# Fitting an antibody Fv to Canibacter holo-[acyl-carrier-protein] synthase

The binder covers a surface of Canibacter holo-[acyl-carrier-protein] synthase that has two distinct regions. One is largely helical, with leucines and aromatic rings among basic side chains. The other is a more polar stretch of strand and loop, carrying hydroxyls and aspartates. All structures and binding outcomes described here come from computation, not from measurement.

Target sequence, possibly a single domain of the enzyme: MIYGIGCDVVDIDRFAAKLAAHPGLLPRLFTPAEQQLPARSLAARFAAKEAVIKALGGSTIKNQNDSYDLSWHDLEVLPTQGQRPQFTATAGLRRALQLSAVAKLHLSLSHDGNIAQAYVVAERSEEGQ

Starting Fv: VH: EVQLQQSGADLVKPGASVKLSCTASGFDLGEYDIHWVKQRPEQGLEWIGRIFLVIDDTKYDPKFQGKATITTDTSSNTAYLQLSSLTSEDTAVYYCASDGVYSDYYMAYWGQGTSVTVSS VL: DIQMTQSPASLSASVGETVTITCRASGNIFRSLAWYQQKQGKSPQLLVYSASNLADGVPSRFSGSGSGTQYSLKINSLQPEDFGSYYCQHASRNLSTFGGGTKLEIK

Modelled complex:
């Protein structure tokens, strides 16, 4: 069962220009592993980070009274040899999924022209029948 | 050295607007969150909101929606807080603050504060 | 939304004493908590971030602790410069919240 869906679109050249004008932005938004990627790929990762936040209903994840703020580094997206880029199972992401009763995230990235796009589908846990 | 220099004290009339400034030196304002905090005389701290301009991320405490507007101008390395429709409840010291290298919305660097007095 | 309850509201102590200030969150905030000191007429200054990490330049007589919903700031061997107001903060992207403050006065 679908918990939520999110998408986001990033202008590649505009994003690259922001990274060039503001060198401190790169380590603030991206992990060291992500920082090795070209600007086109970084634009897609930023779209993915925004898309998953939308799929989860916001960057502050709540359960009962508990509250966890997702960081940009919690939402690491890395390429895998022979596989599509995926969200890394960081400690922070695992905590957010447990709090939100989300079992699985699905990510799709696409580029067309100067646009990077990400789609995220969050699957609900089956345990809460 | 990292510094946040705020504009001088303002005495304003009820119903007017005021725009406070916070100029950064020693770092690029566009790379950090800038927060605004209100402190009424002999009272505690109230978070107004924050801005991270280059990723279009601005958030406000709902209590300040419609009252406060936070903007930045990267060319002058300056953040602004505009307060509208001023009342006596707006009489306070207003601080700007930055998270700096600590990240995660902690306020590591503070301006000296700007006193706003709303009187008839 | 997270509510922060800070206690005590005021505290009198002598130089050389050890004091503890507490902050309770209405739910688990996963150690996203800071402590600030504000001396009279001055801006707040960061003391502790991530519940237990001292900010640069903060004397080791300050310490933060806690997890879940309960957090504390401990000041060992009070010095004359430690008197003032103290605030906890739940640090959040969407809505940061301060505790009500603790005024620490000379006895």
């Amino acid at each position: 069962m679908i918990y939520g869906i999110g998408c986001d679109v990033v202008d590649i050249d505009r994003f690259a220009a922001k990274l060039a004008a503001h060198p401190g932005l790169l380590p603030r938004l991206f992990t060291p592993a992500e920082q090795q990627l070209p600007a086109r790929s970084l634009a897609a990762r930023f779209a993915a980070k925004e898309a998953v936040i939308k799929a989860l209903g916001g960057s502050t994840i709540k359960n009962q009274n508990d509250s966890y703020d997702l960081s940009w580094h919690d939402l690491e997206v890395l390429p895998t040899q022979g596989q599509r880029p995926q969200f890394t199972a960081t400690a922070g992401l695992r905590r957010a999924l447990q709090l939100s009763a989300v079992a699985k995230l699905h990510l799709s990235l696409s580029h067309d022209g100067n646009i990077a796009q990400a789609y995220v589908v969050a699957e609900r846990s089956e345990e809460g029948q | 050295e990292v510094q946040l220099q705020q504009s001088g004290a303002d005495l304003v009339k009820p119903g007017a607007s005021v725009k406070l400034s916070c100029t950064a030196s020693g770092f690029d304002l566009g790379e950090y969150d800038i927060h605004w905090v209100k402190q009424r005389p002999e009272q505690g701290l109230e978070w107004i909101g924050r801005i991270f301009l280059v990723i279009d991320d601005t958030k406000y405490d709902p209590k300040f929606q419609g009252k406060a507007t936070i903007t930045t101008d990267t060319s002058s390395n300056t953040a602004y807080l505009q307060l509208s429709s001023l009342t006596s409840e707006d009489t306070a010291v207003y601080y700007c603050a930055s998270d700096g290298v600590y990240s995660d919305y902690y306020m590591a660097y503070w301006g000296q504060g700007t006193s706003v007095t709303v009187s008839s | 939304d997270i509510q922060m309850t800070q206690s005590p509201a005021s505290l009198s102590a002598s130089v050389g004493e050890t004091v503890t200030i507490t902050c309770r969150a209405s739910g688990n905030i996963f150690r996203s908590l800071a402590w600030y000191q504000q001396k009279q007429g001055k801006s707040p200054q960061l003391l502790v971030y991530s519940a237990s990490n001292l900010a640069d330049g903060v004397p080791s007589r300050f310490s933060g602790s806690g997890s879940g919903t309960q957090y504390s700031l401990k000041i060992n061997s009070l010095q004359p410069e430690d008197f003032g107001s103290y605030y906890c903060q739940h640090a959040s992207r969407n809505l940061s919240t301060f505790g009500g403050g603790t005024k620490l006065e000379i006895k």

Binder residues carry the prefix H: for the heavy chain or L: for the light chain, and residues without a prefix belong to the target. Numbering runs sequentially along each chain and follows no antibody scheme. Each variant is compared with the parent sequence, the best design up to that point.

At the outset, the heavy chain lies over the helical region. CDR-H1 meets H22 and G24, CDR-H2 reaches L25, L29, F46 and W72, and H:D33 and H:D99 form salt bridges with R28. The light chain follows the polar stretch from S59 to D69 and also reaches R95 and L99.

## Contacts at H22, Y68 and D69

The H:D28H variant is predicted to bind the target far less avidly than the parent sequence. In the parent, this CDR-H1 aspartate hydrogen-bonds to H22. Histidine is bulkier and lacks the negative charge, so it may be a poor partner for another histidine. The variant cannot be placed reliably on the target, which leaves that explanation untested.

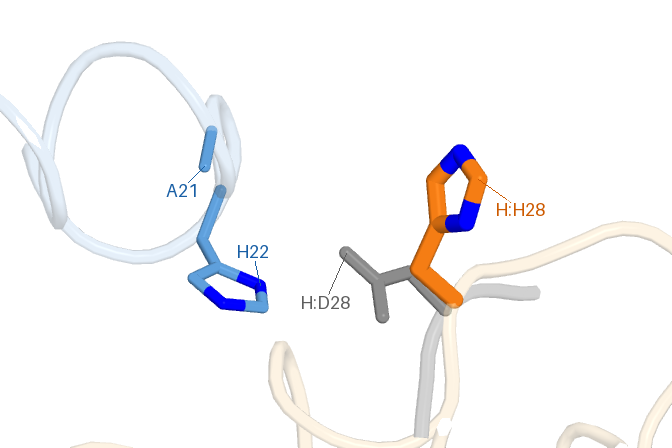
H:D28H beside A21 and H22, with the old side chain in gray, the new one in orange and target residues in blue. Dashes in these pictures mark polar contacts in a single prediction; the text counts only contacts that most of the models share.

Consider L:F30Y, which is expected to worsen binding sharply. The CDR-L1 phenylalanine rests against D66, S67, Y68, R95 and L99. Tyrosine keeps these neighbors except for D66. Its added hydroxyl needs both room and a hydrogen-bond partner, and the size of the decline suggests that this site serves a plain aromatic ring better.

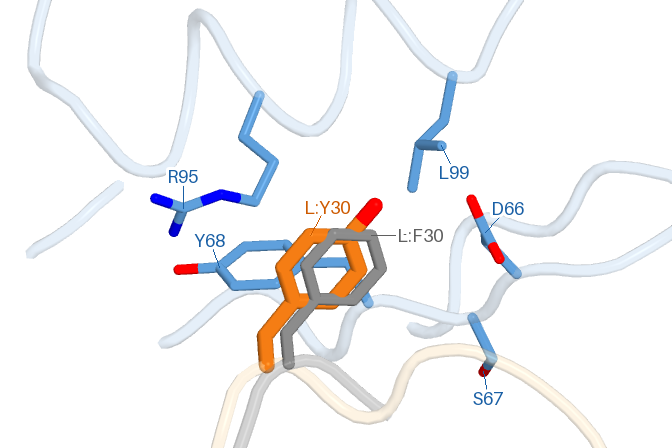
L:F30Y with D66, S67, Y68, R95 and L99.

A change is made to the binder: L:S92D. The computed outcome for binding is a steep decline. The CDR-L3 serine hydrogen-bonds to D69, a pairing that suits a hydroxyl donor and a carboxylate acceptor. Aspartate would remove the donor and set one negative charge against another. That is a plausible cause, although the variant yields no dependable bound structure to confirm it.

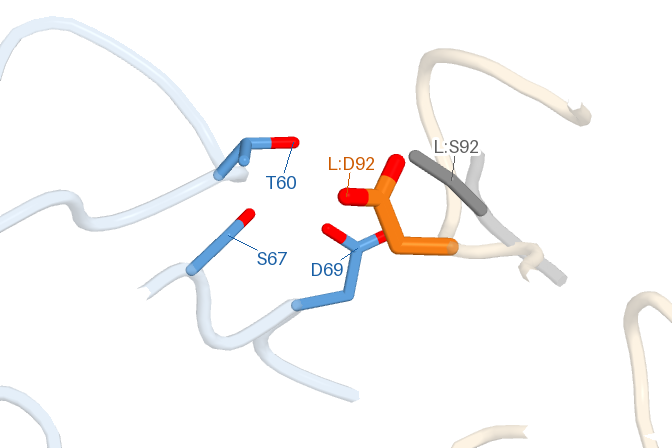
L:S92D, superimposed on the parent's pose, with T60, S67 and D69.

## The heavy-chain loops and the S59–T60 edge

When introduced into this binder, H:L53A improves predicted binding to the target. Neither leucine nor alanine at this CDR-H2 position makes lasting contact with the target, and nearby H:I55 loses its contact with L29. The contacts therefore do not explain the gain, though a smaller side chain might let the loop settle more comfortably. H:L53A joins the parent sequence.

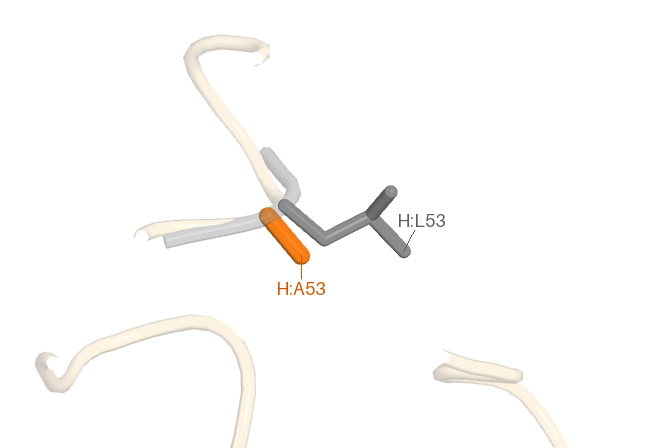
H:L53A, with no target residue near enough to be drawn.

For the L:N94D variant, the predicted verdict is an impaired binder. The CDR-L3 asparagine hydrogen-bonds to S59 and T60. Aspartate lets go of S59 and concentrates on T60, lying against it and bonding to both its side chain and its backbone. The two residues are similar in shape, so the cost may come from exchanging a neutral amide for a charged group that can only accept hydrogen bonds.

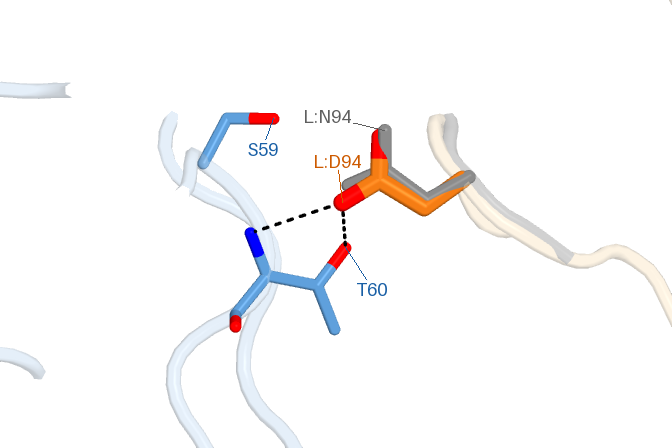
L:N94D with S59 and T60.

The H:E31H + L:F30R variant is expected to bind much less avidly than the parent sequence. H:E31 lies against H22 and G24 and hydrogen-bonds to the G24 backbone, a fit that a shorter, stiffer histidine may not reproduce. Arginine at L:30 would replace the aromatic ring with a positive charge close to R95. No trustworthy complex emerges, and the loss cannot be assigned to either mutation.

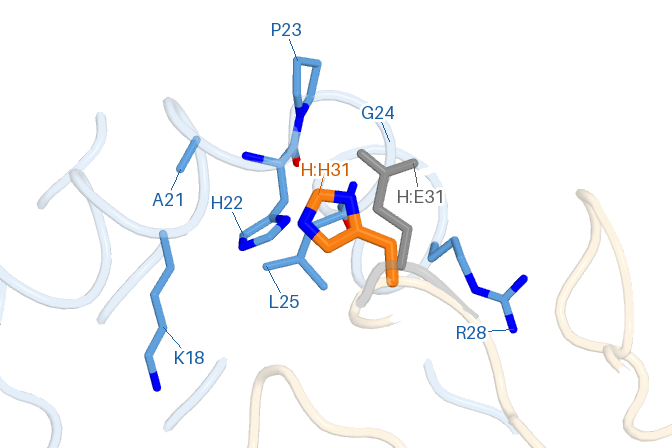
H:E31H, superimposed on the parent's pose, with nearby residues including H22, P23, G24 and R28.

Consider H:G30A, which the model expects to improve binding. The CDR-H1 glycine has no steady partner on the target, whereas the alanine methyl just grazes H22. Elsewhere H:V54 gains contact with K18, H:F52 eases away from L25, and L:R93 leaves W72 and comes near the like-charged R28. With such mixed changes, the benefit may come partly from alanine restricting a flexible backbone. The parent sequence now carries H:L53A + H:G30A.

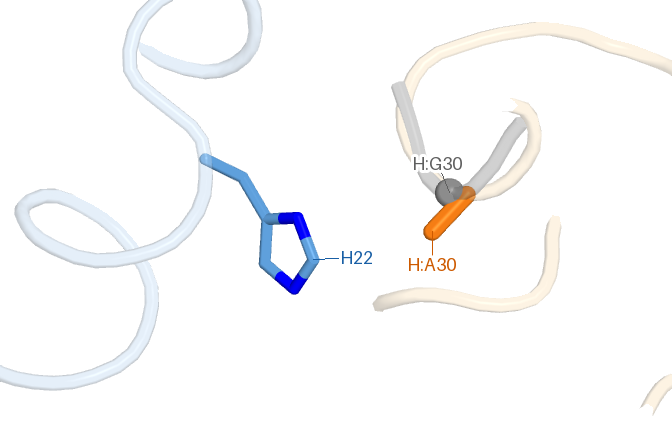
H:G30A beside H22.

## CDR-L3 and CDR-H3

L:N94D is made again, this time in the updated parent. The predicted outcome for binding is a large decline. Here the aspartate keeps hydrogen bonds to both S59 and T60, so losing S59 cannot be the general explanation for its cost. It also sits close to the negative charge of D69, which suggests repulsion. H:F52 regains L25, and L:R93 returns to W72 and away from R28, but these shifts do not compensate.

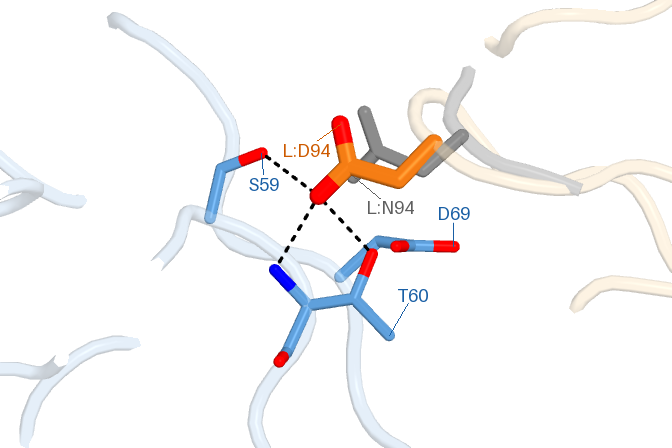
L:N94D with S59, T60 and D69.

When introduced together, H:V101I + L:N94D severely impair modelled binding. Position H:101 in CDR-H3 makes no sustained target contact as either valine or isoleucine. The aspartate again bonds to S59 and T60, though without a clear close approach to D69, and CDR-H1 gains contacts with H22 and R28. Since L:N94D alone causes a large decline in this parent, it could account for the result, and the effect of the isoleucine remains unknown.

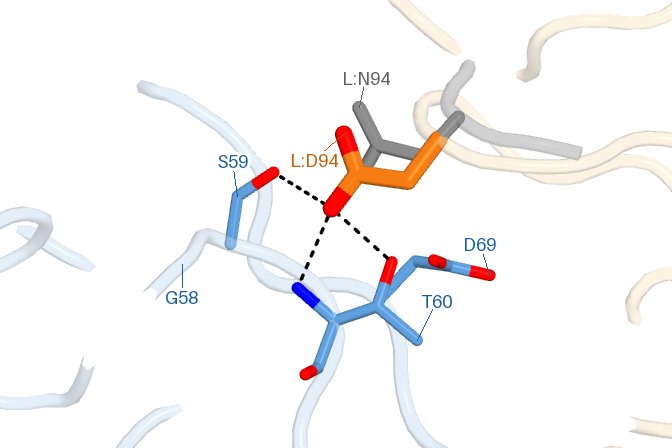
L:N94D with G58, S59, T60 and D69.

For H:Y105T + L:R93G, the computed verdict is a badly impaired binder. The CDR-H3 tyrosine only brushes D69, L70 and S71, while L:R93 hydrogen-bonds to D69 through its own backbone. Glycine would relieve the charge conflict with R28, but it could also loosen the loop that presents L:S92 and L:N94. The variant has no well-defined binding position, and the two mutations cannot be judged separately.

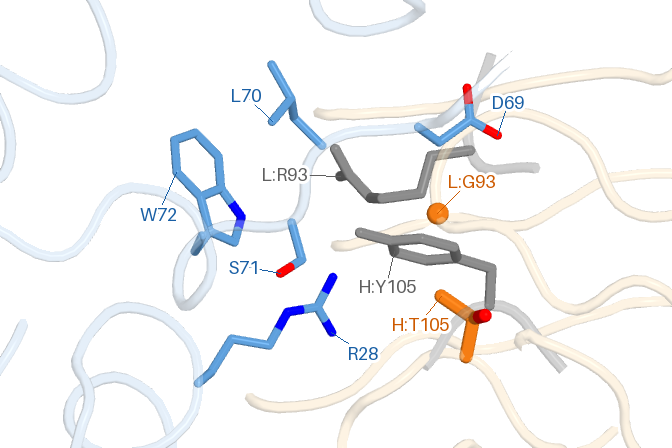
L:R93G and H:Y105T with R28, D69, L70, S71 and W72.

## CDR-H2, CDR-L1 and their neighbors

The H:F52S variant is predicted to bind less avidly than the parent sequence. The phenylalanine makes only light contact with L25, R28, L29 and W72, and serine has no persistent contact at all. H:V54 also loses its packing against K18 and H22. New contacts from H:A30, H:E31 and the H:A53 backbone do not make up the difference. The ring probably covers nonpolar surface and supports its loop even when it fits loosely.

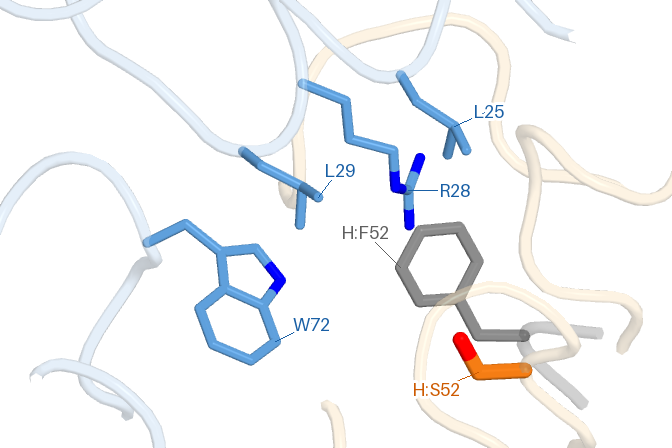
H:F52S with L25, R28, L29 and W72.

Consider L:N28Y + L:S92A, which is expected to worsen binding greatly. Tyrosine at L:28 preserves the contacts with D66 but loses the backbone-to-backbone hydrogen bond with S67, and L:F30 slips off D66. Alanine at L:92 remains near D69 but has no hydroxyl to bond with it. Both mutations weaken the hydrogen-bond network along the target strand, so either could be responsible.

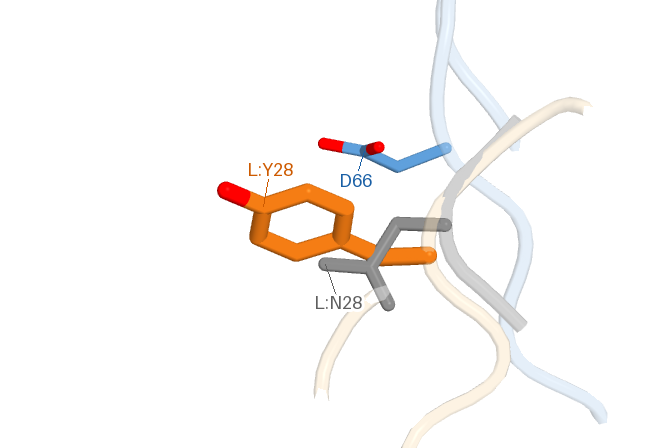
L:N28Y beside D66.

Two changes are made in CDR-H1: H:D28Y + H:Y32D. The modelled outcome for binding is a large decline. At H:28, a ring resting against H22 replaces the hydrogen bond. At H:32, the tyrosine's faint contact with R28 disappears, and the aspartate forms no salt bridge in its place. H:E31 leaves G24 and bonds to H22 instead. The pair appears to rearrange the loop unfavorably, despite closer packing of H:F52 against L25 and R28.

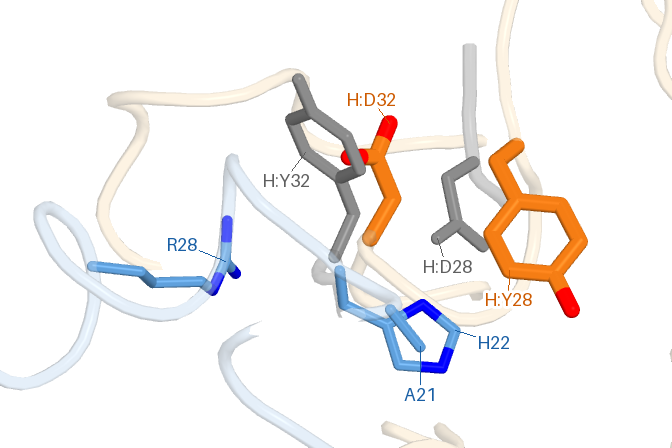
H:D28Y and H:Y32D with A21, H22 and R28.

When introduced into this binder, H:F52P + L:G27I impair predicted binding. Proline gives up the ring's contacts, and H:V54 again loses K18 and H22, as it does with H:F52S. In CDR-L1, glycine only skims N65 and D66, whereas isoleucine presses against K62, N65, D66 and S67. Its neighbor L:N28 gains hydrogen bonds, but the salt bridge from the framework residue L:D1 to K62 is lost. The extra light-chain contact does not offset the losses, and whether isoleucine would help alone is unresolved.

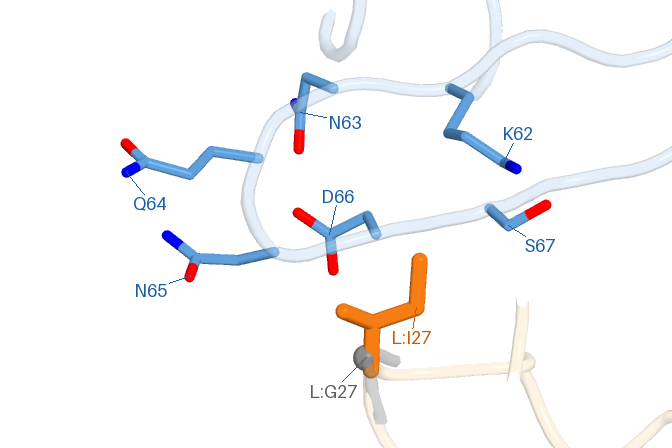
L:G27I with the target stretch from K62 to S67.

For H:I55F + H:Y105N, the predicted verdict is an improved binder. The CDR-H2 isoleucine contacts F46 and W72. Phenylalanine gives up W72 but keeps F46 and extends to F15, K18, L25 and L29, a mostly nonpolar site suited to a broad ring. H:F52 also settles against L25 and R28, while H:V54 loses H22 and its backbone hydrogen bond to K18. At H:105, asparagine retains only a slight contact with D69. Fuller hydrophobic packing is the likeliest reason for the gain, but neither mutation is tested alone. Both enter the parent sequence.

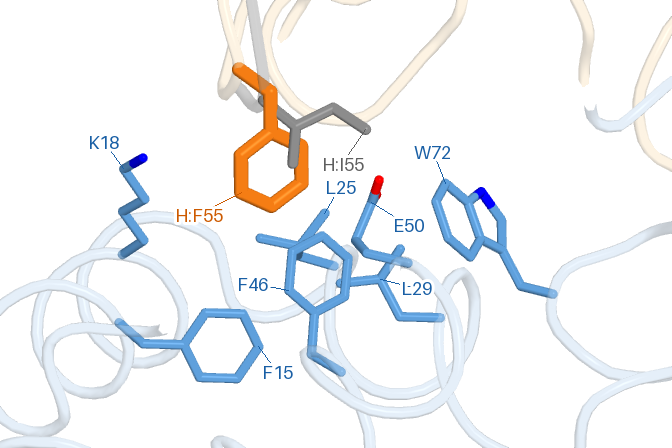
H:I55F with F15, K18, L25, L29, F46, E50 and W72.

## The H22 and T60 contacts

The H:D28S + L:N94D variant is predicted to bind less avidly than this parent sequence. Serine maintains the hydrogen bond to H22, aspartate bonds to S59 and T60, and H:V54 recovers its backbone bond to K18. The contacts thus offer no clear reason for the decline. It is consistent with the other L:N94D variants and does not establish whether serine is tolerated at H:28.

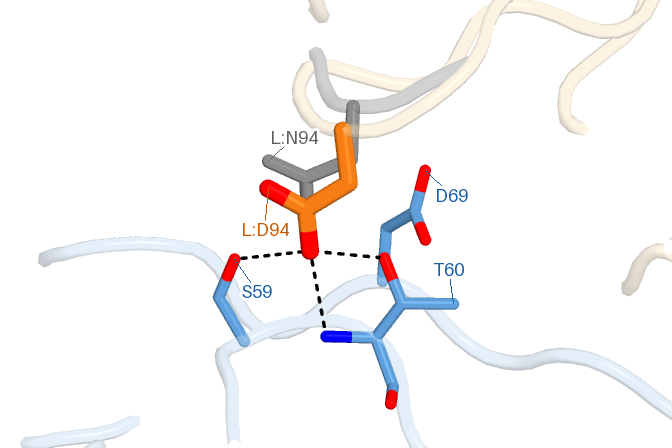
L:N94D with S59, T60 and D69.

## What the target asks of a binder

The best design overall carries H:G30A + H:L53A + H:I55F + H:Y105N, with the light chain unchanged. It is predicted to bind far better than the starting Fv, and its interface is modelled with confidence.

Final sequence: VH: EVQLQQSGADLVKPGASVKLSCTASGFDLAEYDIHWVKQRPEQGLEWIGRIFAVFDDTKYDPKFQGKATITTDTSSNTAYLQLSSLTSEDTAVYYCASDGVYSDNYMAYWGQGTSVTVSS VL: DIQMTQSPASLSASVGETVTITCRASGNIFRSLAWYQQKQGKSPQLLVYSASNLADGVPSRFSGSGSGTQYSLKINSLQPEDFGSYYCQHASRNLSTFGGGTKLEIK

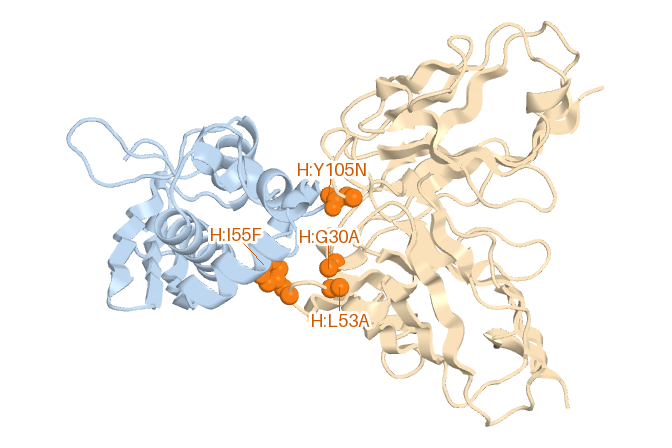
The final complex, with the target in pale blue, the binder in pale orange and side chains that differ from the start as orange spheres.

On the helical region, the predictions favor hydrophobic coverage by CDR-H2. H:F55 sits among F15, K18, L25, L29 and F46, flanked by H:F52 and H:V54, and alanine is preferred to the starting residue at both H:53 and H:30. R28 is met by the carboxylates of H:D33, H:D99 and H:D104, although no variant tests these directly. H:D28 supplies a hydrogen bond to H22, and H:E31 one to the G24 backbone.

Along the polar stretch, the predictions favor neutral hydrogen-bonding side chains: serine at L:92 for D69 and asparagine at L:94 for S59 and T60. The modelled interface also keeps the backbone bonds of L:N28 and L:R93, the L:D1 salt bridge to K62, and phenylalanine at L:30 against Y68, R95 and L99.

The predictions argue against aspartate at L:92 or L:94, a hydroxyl on the L:30 ring and removal of the H:52 ring. Bulky rings at H:28 also appear only in variants that fare poorly.